Mutations in an antibody Fv against a DUF4406 domain-containing protein

Target, the DUF4406 domain-containing protein of Bacteroides reticulotermitis: MKQTYISIPITGHNIDTQRRKAERIKEQIPNSISPFDIVDGTDESYGYYMGKDIEYLLDNCDTIFMCDGWEKSKGCSLEKCAADIYGLKILFENESNILGF

Starting Fv: VH: EVQLQESGPSLVKPSQTLSLTCSVTGDSITNQQWSWIRKFPGNKLEYMGYITKSGFIEYHPSLKSRISITRDTSKNQHYLQLSSVTTEDTATYYCANIFDGYWGEGTLVTVSA VL: DIVLTQSPATLSVTPGDSVSLSCRASQSFVLFLHWYQQKSHESPRLLIKYVSIRVSGIPSRFSGSGSGTDFTLSINSVETEDFGMYFCQQNLRSIWTFGGGTKLEIK

Predicted structure:
């Protein structure tokens, strides 16, 4: 069964706050996953993390959920672009009844 | 080469349902995302909705109560239905894959008593 | 809804001129704006996707730029085949919109 990928801004945000937000969203979206579940916060390059996230998104998901603030995040924008091109269903936090706080 | 062709009636009466077919050749419709767009008199373009590769559908909210987009993968066709039409629905209707830049030729539909 | 405001509405030029067409968005974003050309009796033709990426087969005289709320389509040395309508289009969220268009016409 294909999963929902939670696209959440990380760069320039408090990581613990964003991790908690991702977990609250996962509780409300069955069969969902976030970047925090794909790669541990190890000492790797940005490209490594983005590569693993995009690989997981395209191999395992049919839906992406765009968290508020995604429009100003390079990582989230790249994920949205991949979803556009590869024809995934795209959902938006500000157009949903999902509570991220 | 991918080609798209719209077909359906050119004249529809108010309150009726406008029904259009997009026939696709050169690729399977399950390999791409497909959209319906219309152009009003005066050159205004309106995005109506789309169907994804996996069959998920999104509609423009202003049309959501009266629009239906469907597909038949065995015929390699997708369809637009717009119910309860008025003269304000007079437009040229296009089917398209906007990300790869493939558009049908468009079909003018006039809504008139 | 994100409103896209194109200016000018009409641009009259001589072949060989260089021009810039403006698209201003009611909301800020960086990537999800695209440019189309539509000549009389033809279907729209995608020129530029994601602000600045020229579609394969589009002449190099076309280029796109911008971010935030201000986006530009530039045509360096306009050719007679370039006359027609130009539209910007955004797909940031669920509601996708087009600008009102700029008509590029011969002076």
């Amino acid at each position: 069964m294909k999963q929902t990928y939670i696209s959440i801004p990380i760069t320039g945000h408090n990581i613990d706050t964003q991790r908690r937000k991702a977990e609250r969203i996962k509780e409300q979206i069955p069969n969902s996953i976030s970047p925090f579940d794909i790669v541990d916060g190890t000492d790797e390059s940005y490209g490594y993390y983005m590569g693993k996230d995009i690989e997981y998104l395209l191999d395992n998901c049919d839906t992406i959920f765009m968290c508020d603030g995604w429009e100003k995040s390079k990582g989230c924008s790249l994920e949205k672009c991949a979803a556009d091109i590869y024809g995934l269903k795209i959902l938006f936090e500000n157009e949903s009844n999902i509570l991220g706080f | 080469e991918v080609q798209l062709q719209e077909s359906g009636p050119s004249l529809v009466k108010p309150s009726q349902t406008l029904s259009l077919t997009c026939s696709v050749t050169g690729d399977s419709i399950t390999n791409q995302q497909w959209s319906w767009i219309r152009k009003f008199p005066g050159n205004k373009l309106e995005y109506m909705g789309y169907i994804t590769k996996s069959g998920f559908i999104e509609y423009h909210p202003s049309l959501k109560s009266r629009i239906s987009i469907t597909r038949d993968t065995s015929k390699n066709q997708h369809y637009l239905q717009l119910s309860s039409v008025t003269t304000e629905d007079t437009a040229t209707y296009y089917c398209a894959n906007i990300f790869d830049g493939y558009w049908g030729e468009g079909t003018l539909v006039t809504v008139s008593a | 809804d994100i409103v896209l405001t194109q200016s000018p509405a009409t641009l009259s030029v001589t072949p060989g001129d260089s021009v810039s067409l403006s698209c201003r968005a009611s909301q800020s974003f960086v990537l999800f704006l695209h440019w189309y050309q539509q000549k009389s009796h033809e279907s729209p033709r995608l020129l530029i996707k994601y602000v600045s990426i020229r579609v394969s087969g589009i002449p190099s005289r076309f280029s796109g730029s911008g971010s935030g709320t201000d986006f530009t389509l530039s045509i360096n040395s306009v050719e007679t085949e370039d006359f027609g309508m130009y539209f910007c289009q955004q797909n940031l969220r669920s509601i996708w919109t087009f600008g009102g268009g700029t008509k590029l016409e011969i002076k």

The site combined the target's helical residues Trp70, Glu71, Ser77, Lys80, Cys81 and Asp84 with strand and loop residues from Gly87 to Glu95. Numbering ran sequentially along each chain, without an antibody scheme. Each round mutated the template, meaning the best design so far. All structures and outcomes came from computation, and none was measured experimentally.

Round 1. Binding with heavy-chain Phe56 to Ser and light-chain Asn91 to Arg was predicted to worsen sharply. Phe56 had rested against target Asp62 and Lys89, while Asn91 had made a hydrogen bond to target Asp84 and a backbone one to Lys80. No reliable pose emerged, but a long cation may have been unwelcome beside that lysine.

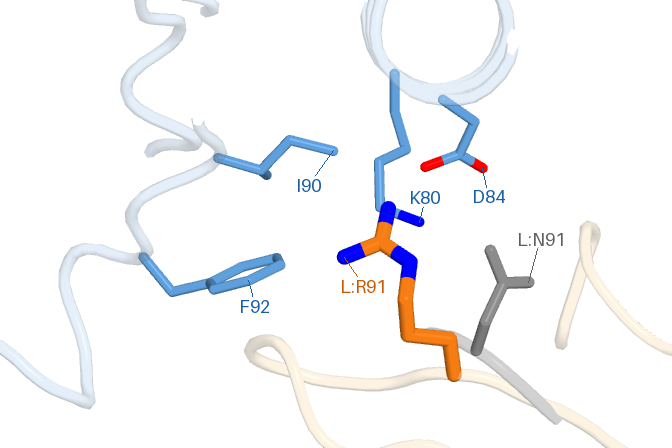
Light-chain Asn91 to Arg is overlaid on the template's pose near target Lys80 and Asp84, with the old side chain gray, the new one orange and the target blue. In every panel, a dashed line is a polar contact in that particular model; the text counts only contacts that most of the models share.

Round 2. Heavy-chain Phe99 to Arg with light-chain Phe32 to Glu was annotated as a much worse predicted binder. Phe99 had lain against target Asp84, and Phe32 across target Trp70, Ser77, Lys80 and Cys81. The variant could not be placed with confidence, plausibly because charges are costly to bury where aromatic rings had fitted.

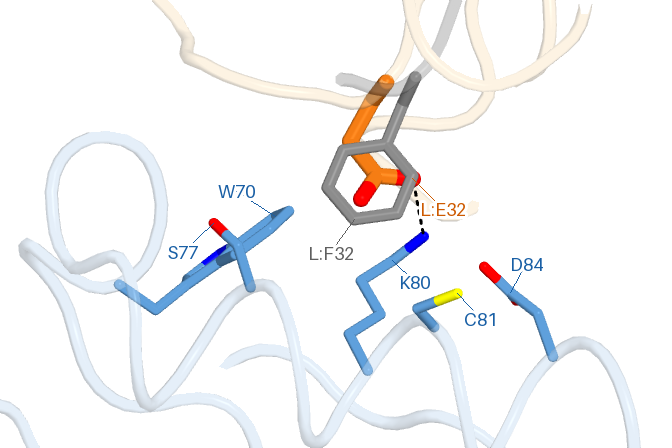
Light-chain Phe32 to Glu is shown with target Trp70, Ser77, Lys80 and Cys81.

Round 3. Taken as a pair, heavy-chain Phe56 to Tyr and light-chain Leu92 to Val appeared to favor modelled binding, and both entered the template. Tyr56 kept target Lys89 but left Asp62. Val92 stayed on target Trp70, gave up Glu71 and gained a backbone hydrogen bond to Lys80. Light-chain Val30 now bonded backbone to backbone with target Glu71 and met Lys72, so the shorter side chain at 92 may have let the neighboring loop settle closer.

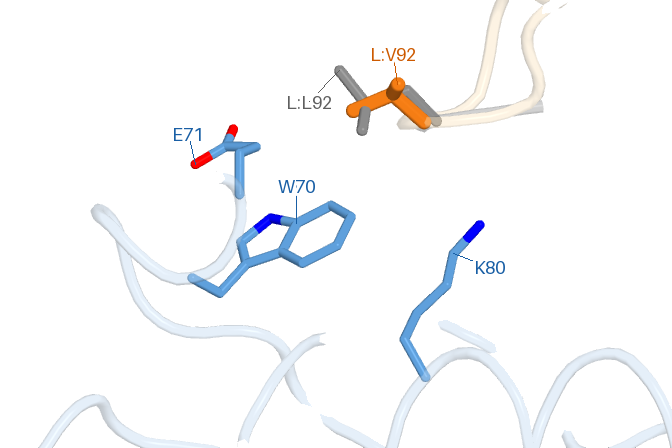
Light-chain Leu92 to Val is shown with target Trp70, Glu71 and Lys80.

Round 4. For predicted binding, heavy-chain Lys53 to Ile with light-chain Asn91 to Trp was detrimental. Ile53 retained target Gly87 but lost Tyr86. Trp91 preserved the backbone bond to target Lys80 but not the hydrogen bond to Asp84. New contacts from light-chain Ser28 to target Lys72 and light-chain Val92 to target Glu71 apparently did not compensate.

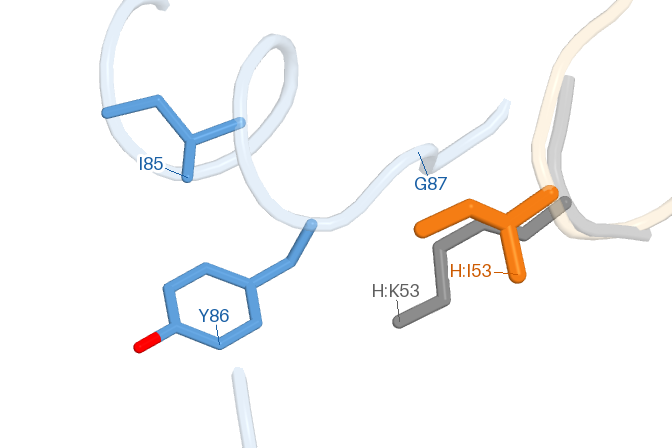
Heavy-chain Lys53 to Ile is shown with target Ile85, Tyr86 and Gly87.

Round 5. The affinity annotation for light-chain Leu31 to Pro and Asn91 to Gln was a steep predicted decline from the template. Leu31 had contacted target Ser77, and the variant had no dependable pose. Proline may have distorted CDR-L1, or glutamine's extra methylene may have carried the amide out of register with target Asp84.

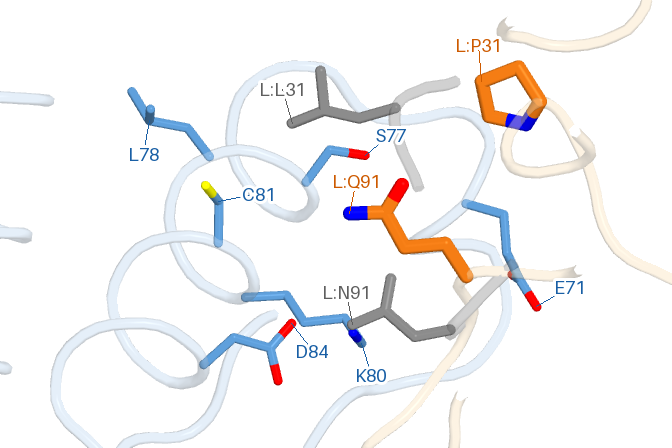
Light-chain Asn91 to Gln and Leu31 to Pro are shown with target Ser77, Lys80 and Asp84.

Round 6. The call for light-chain Phe29 to Tyr and Ser94 to Gly was that computed binding went far down. Phe29 had only grazed target Glu71, whereas Ser94 had hydrogen-bonded to target Glu95. Glycine removed a hydroxyl and may have loosened CDR-L3, though without a credible complex the cause stayed open.

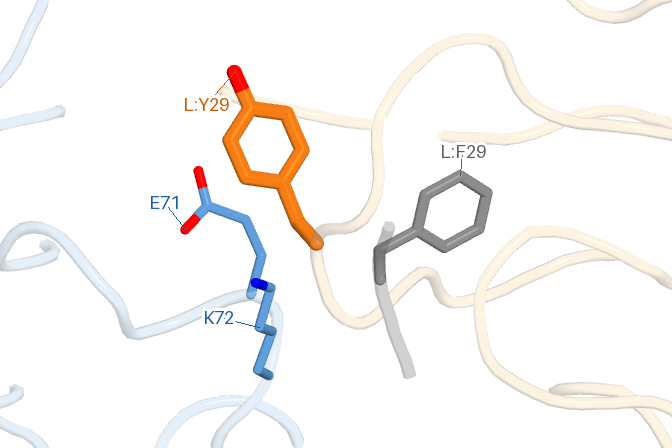
Light-chain Phe29 to Tyr is overlaid on the template's pose near target Glu71 and Lys72.

Round 7. Binding with heavy-chain Ser54 to Thr and light-chain Arg93 to Lys was predicted to hold about level, and the template was kept. Thr54 lost a marginal contact with target Gly87. Lys93 reproduced arginine's salt bridge to target Glu71 and its packing against Phe92, suggesting that either cation could fill that role.

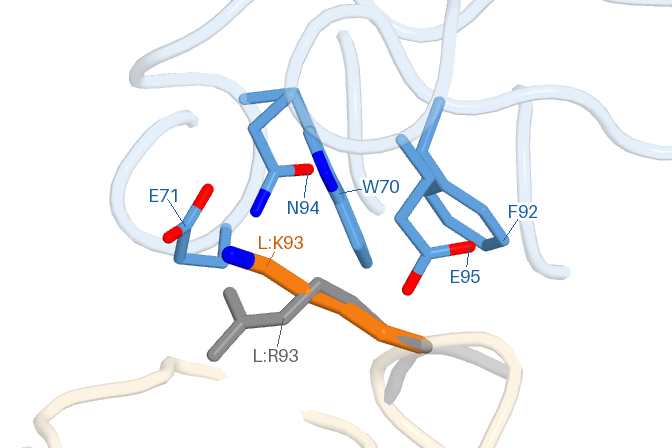
Light-chain Arg93 to Lys is shown with target Trp70, Glu71 and Phe92.

Round 8. Heavy-chain Gln33 to Leu with light-chain Asn91 to Asp was annotated as a far weaker predicted binder. Gln33 had scarcely reached target Asp84, the hydrogen-bond partner of Asn91. No trustworthy pose was found. Aspartate matched asparagine in size but probably set one negative charge against another.

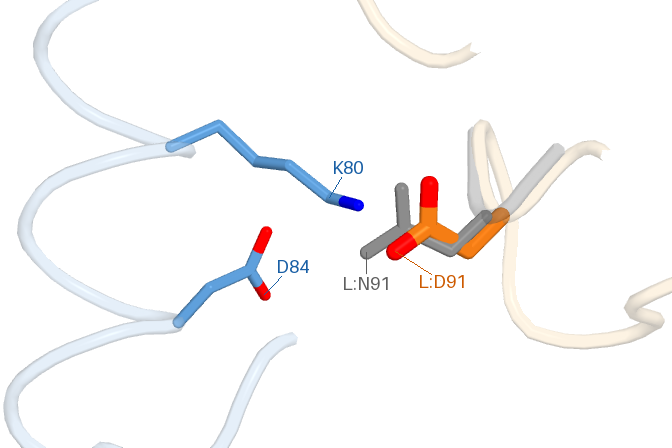
Light-chain Asn91 to Asp is shown with target Lys80 and Asp84.

Round 9. Taken together, heavy-chain Tyr56 to Trp and light-chain Tyr50 to Ile appeared to disfavor modelled binding. Trp56 leaned on target Lys89 as tyrosine had, finding no new partner. Ile50 lost the hydrogen bond to target Asp84 and most of the contact with Cys81, which may have accounted for the decline.

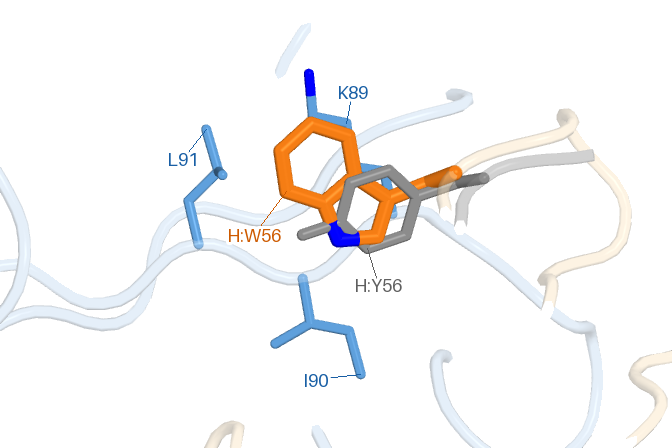
Heavy-chain Tyr56 to Trp is shown with target Lys89, Ile90 and Leu91.

Round 10. For predicted binding, heavy-chain Phe99 to Ile with light-chain Arg93 to Tyr was beneficial, and both were carried forward. Packing at 99 shifted from target Asp84 to Ile85. Tyr93 traded the salt bridge with target Glu71 for a hydrogen bond, kept Phe92, and reached Trp70 and Asn94. Light-chain Ser94 gained a backbone bond to target Glu95, while light-chain Val92 lost its own to target Lys80. A ring with a polar tip seemed to suit this aromatic and acidic patch, although neither mutation was tested alone.

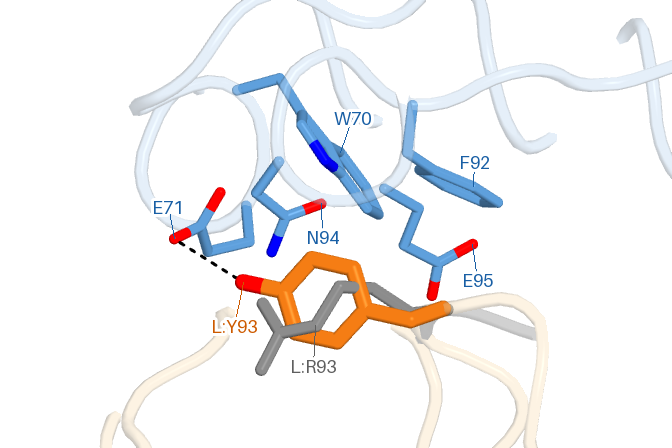
Light-chain Arg93 to Tyr is shown with target Trp70, Glu71, Phe92 and Asn94.

Round 11. The affinity annotation for light-chain Phe29 to Leu and Tyr93 to Phe was a large predicted drop from the template. Both original residues had engaged target Glu71, Phe29 by packing and Tyr93 by a hydrogen bond. The new pose was uncertain, and losing either the ring at 29 or the hydroxyl at 93 could have been responsible.

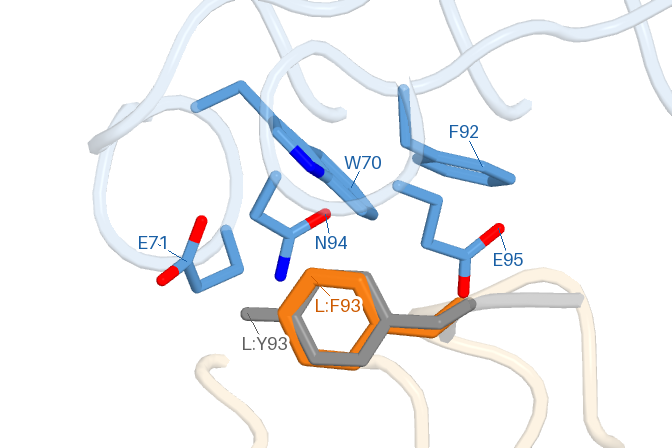
Light-chain Tyr93 to Phe is overlaid on the template's pose near target Trp70, Glu71 and Phe92.

Round 12. The call for light-chain Tyr50 to Gly and Ser94 to Tyr was that computed binding fell heavily. Tyr50 had covered target Cys81, and Ser94 had held target Glu95 through hydrogen bonds. No convincing complex formed. Glycine may have left a gap, and tyrosine may have been too bulky for the serine's place.

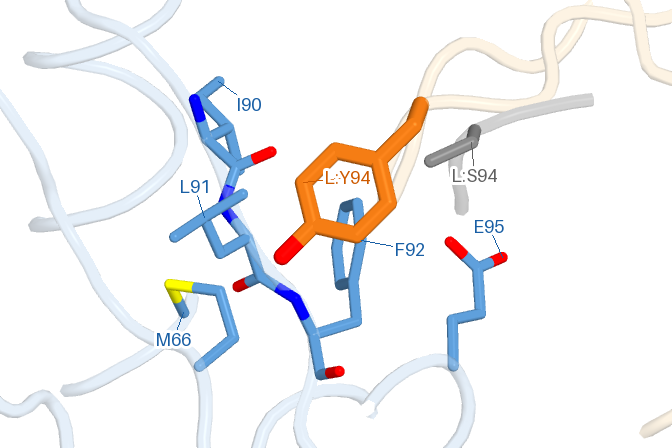
Light-chain Ser94 to Tyr is overlaid on the template's pose near target Leu91, Phe92 and Glu95.

Round 13. Binding with light-chain Tyr50 to His and Tyr93 to Asp was predicted to worsen. His50 only brushed target Cys81. Asp93 surrendered the tyrosine's contacts and sat near target Glu95, where repulsion was likely, and light-chain Ser94 lost its backbone bond to that glutamate. Heavy-chain Lys53 gained contact with target Tyr86, while heavy-chain Ile99 left target Ile85.

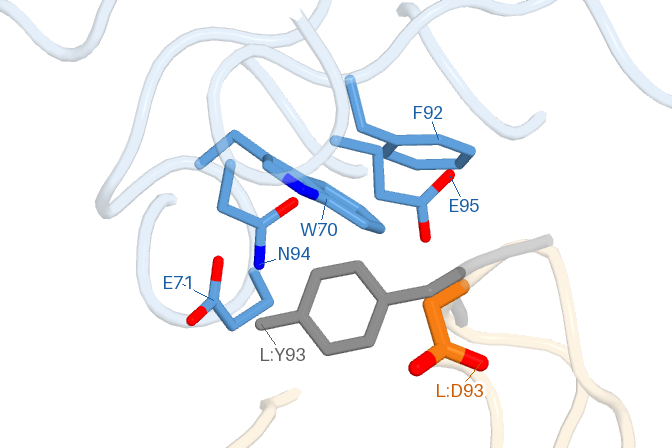
Light-chain Tyr93 to Asp is shown with target Trp70, Glu71, Phe92 and Glu95.

Round 14. Light-chain Ser28 to Asn with Tyr50 to Phe was annotated as a much poorer predicted binder. Ser28 had lightly touched target Glu71 and Lys72, and Tyr50 had rested on target Cys81. The variant could not be positioned reliably, and those modest contacts did not explain so large a loss.

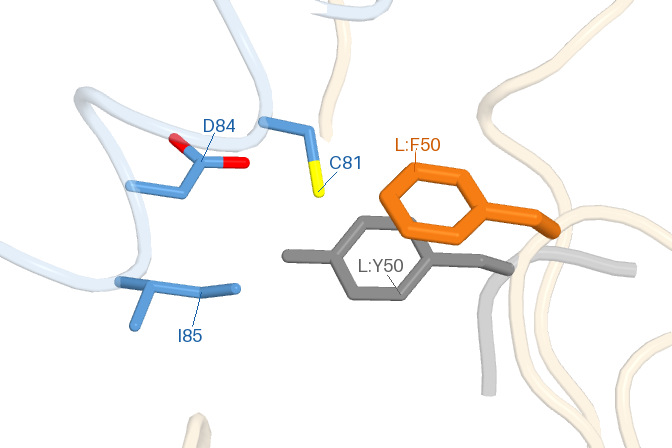
Light-chain Tyr50 to Phe is overlaid on the template's pose near target Cys81, Asp84 and Ile85.

Round 15. Taken as a pair, heavy-chain Tyr56 to Asp and light-chain Tyr50 to His appeared to favor modelled binding, and both joined the template. The contacts did not explain this: packing thinned to a graze between Asp56 and target Lys89 and between His50 and target Cys81, and heavy-chain Ile99 left target Ile85. Attraction between the new aspartate and the lysine was one possibility. Since His50 had also appeared in round 13, light-chain Asp93 became the likelier cause of that decline.

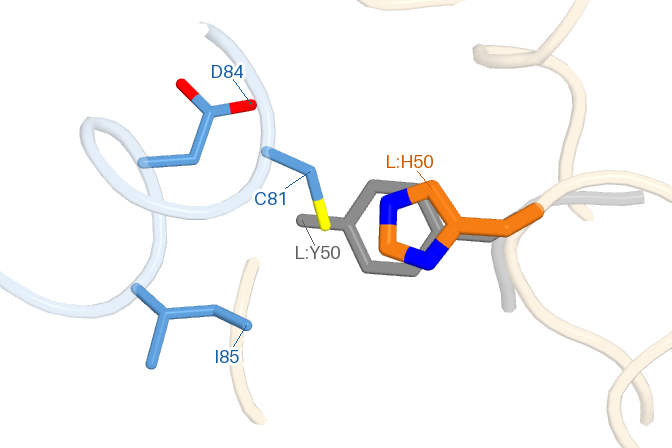
Light-chain Tyr50 to His is shown with target Cys81, Asp84 and Ile85.

Round 16. For predicted binding, heavy-chain Ile99 to Trp with light-chain Phe32 to Trp was strongly detrimental. Trp99 kept isoleucine's contact with target Asp84, bonded to its backbone and reached Ile85. Trp32 covered the same residues as phenylalanine, and light-chain His50 gained a hydrogen bond to target Asp84. However, light-chain Phe29 and Val30 lost their hold on target Glu71 and Lys72, including the backbone pairing. The larger rings may have levered CDR-L1 away.

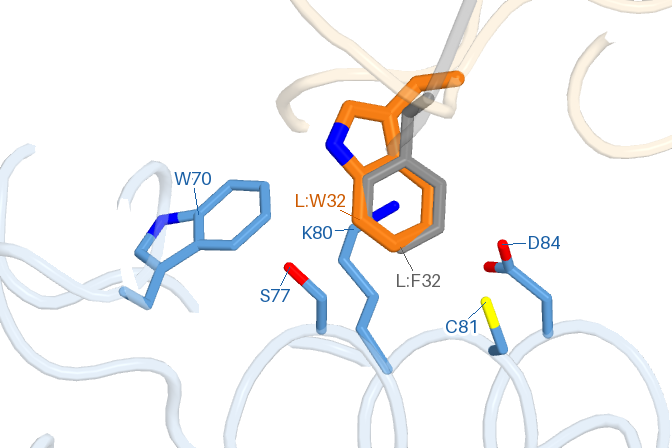
Light-chain Phe32 to Trp is shown with target Trp70, Ser77, Lys80 and Cys81.

The best design came from round 15, with a confidently modelled interface and far better predicted binding than the start. It carried heavy-chain Asp56 and Ile99 and light-chain His50, Val92 and Tyr93.

Final Fv: VH: EVQLQESGPSLVKPSQTLSLTCSVTGDSITNQQWSWIRKFPGNKLEYMGYITKSGDIEYHPSLKSRISITRDTSKNQHYLQLSSVTTEDTATYYCANIIDGYWGEGTLVTVSA VL: DIVLTQSPATLSVTPGDSVSLSCRASQSFVLFLHWYQQKSHESPRLLIKHVSIRVSGIPSRFSGSGSGTDFTLSINSVETEDFGMYFCQQNVYSIWTFGGGTKLEIK

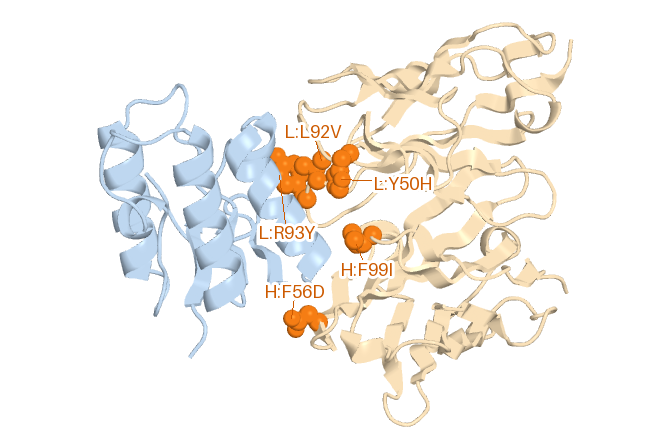
The final complex is shown with the target pale blue, the binder pale orange and the side chains that differ from the start as orange spheres.

The predictions favored an interface carried mainly by the light chain. In CDR-L1, that meant Phe32 across target Trp70, Ser77, Lys80 and Cys81, Leu31 beside it, and Phe29 and Val30 seated against target Glu71. In CDR-L3, they favored a short neutral amide at 91 facing target Asp84, a compact valine at 92 against target Trp70, tyrosine at 93 spanning target Trp70, Glu71 and Phe92, and a small hydroxyl at 94 for target Glu95. Heavy-chain Lys53 met target Tyr86 and Gly87, and the medium-sized heavy-chain Ile99 met target Asp84. Heavy-chain Asp56 and light-chain His50 were favored together despite little contact.

The predictions argued against replacing light-chain Asn91, placing acids near target Asp84 or Glu95, putting charges at light-chain 32 and heavy-chain 99, and enlarging those two at the expense of CDR-L1 contacts. Because mutations always came in pairs, each single-position preference remained an inference.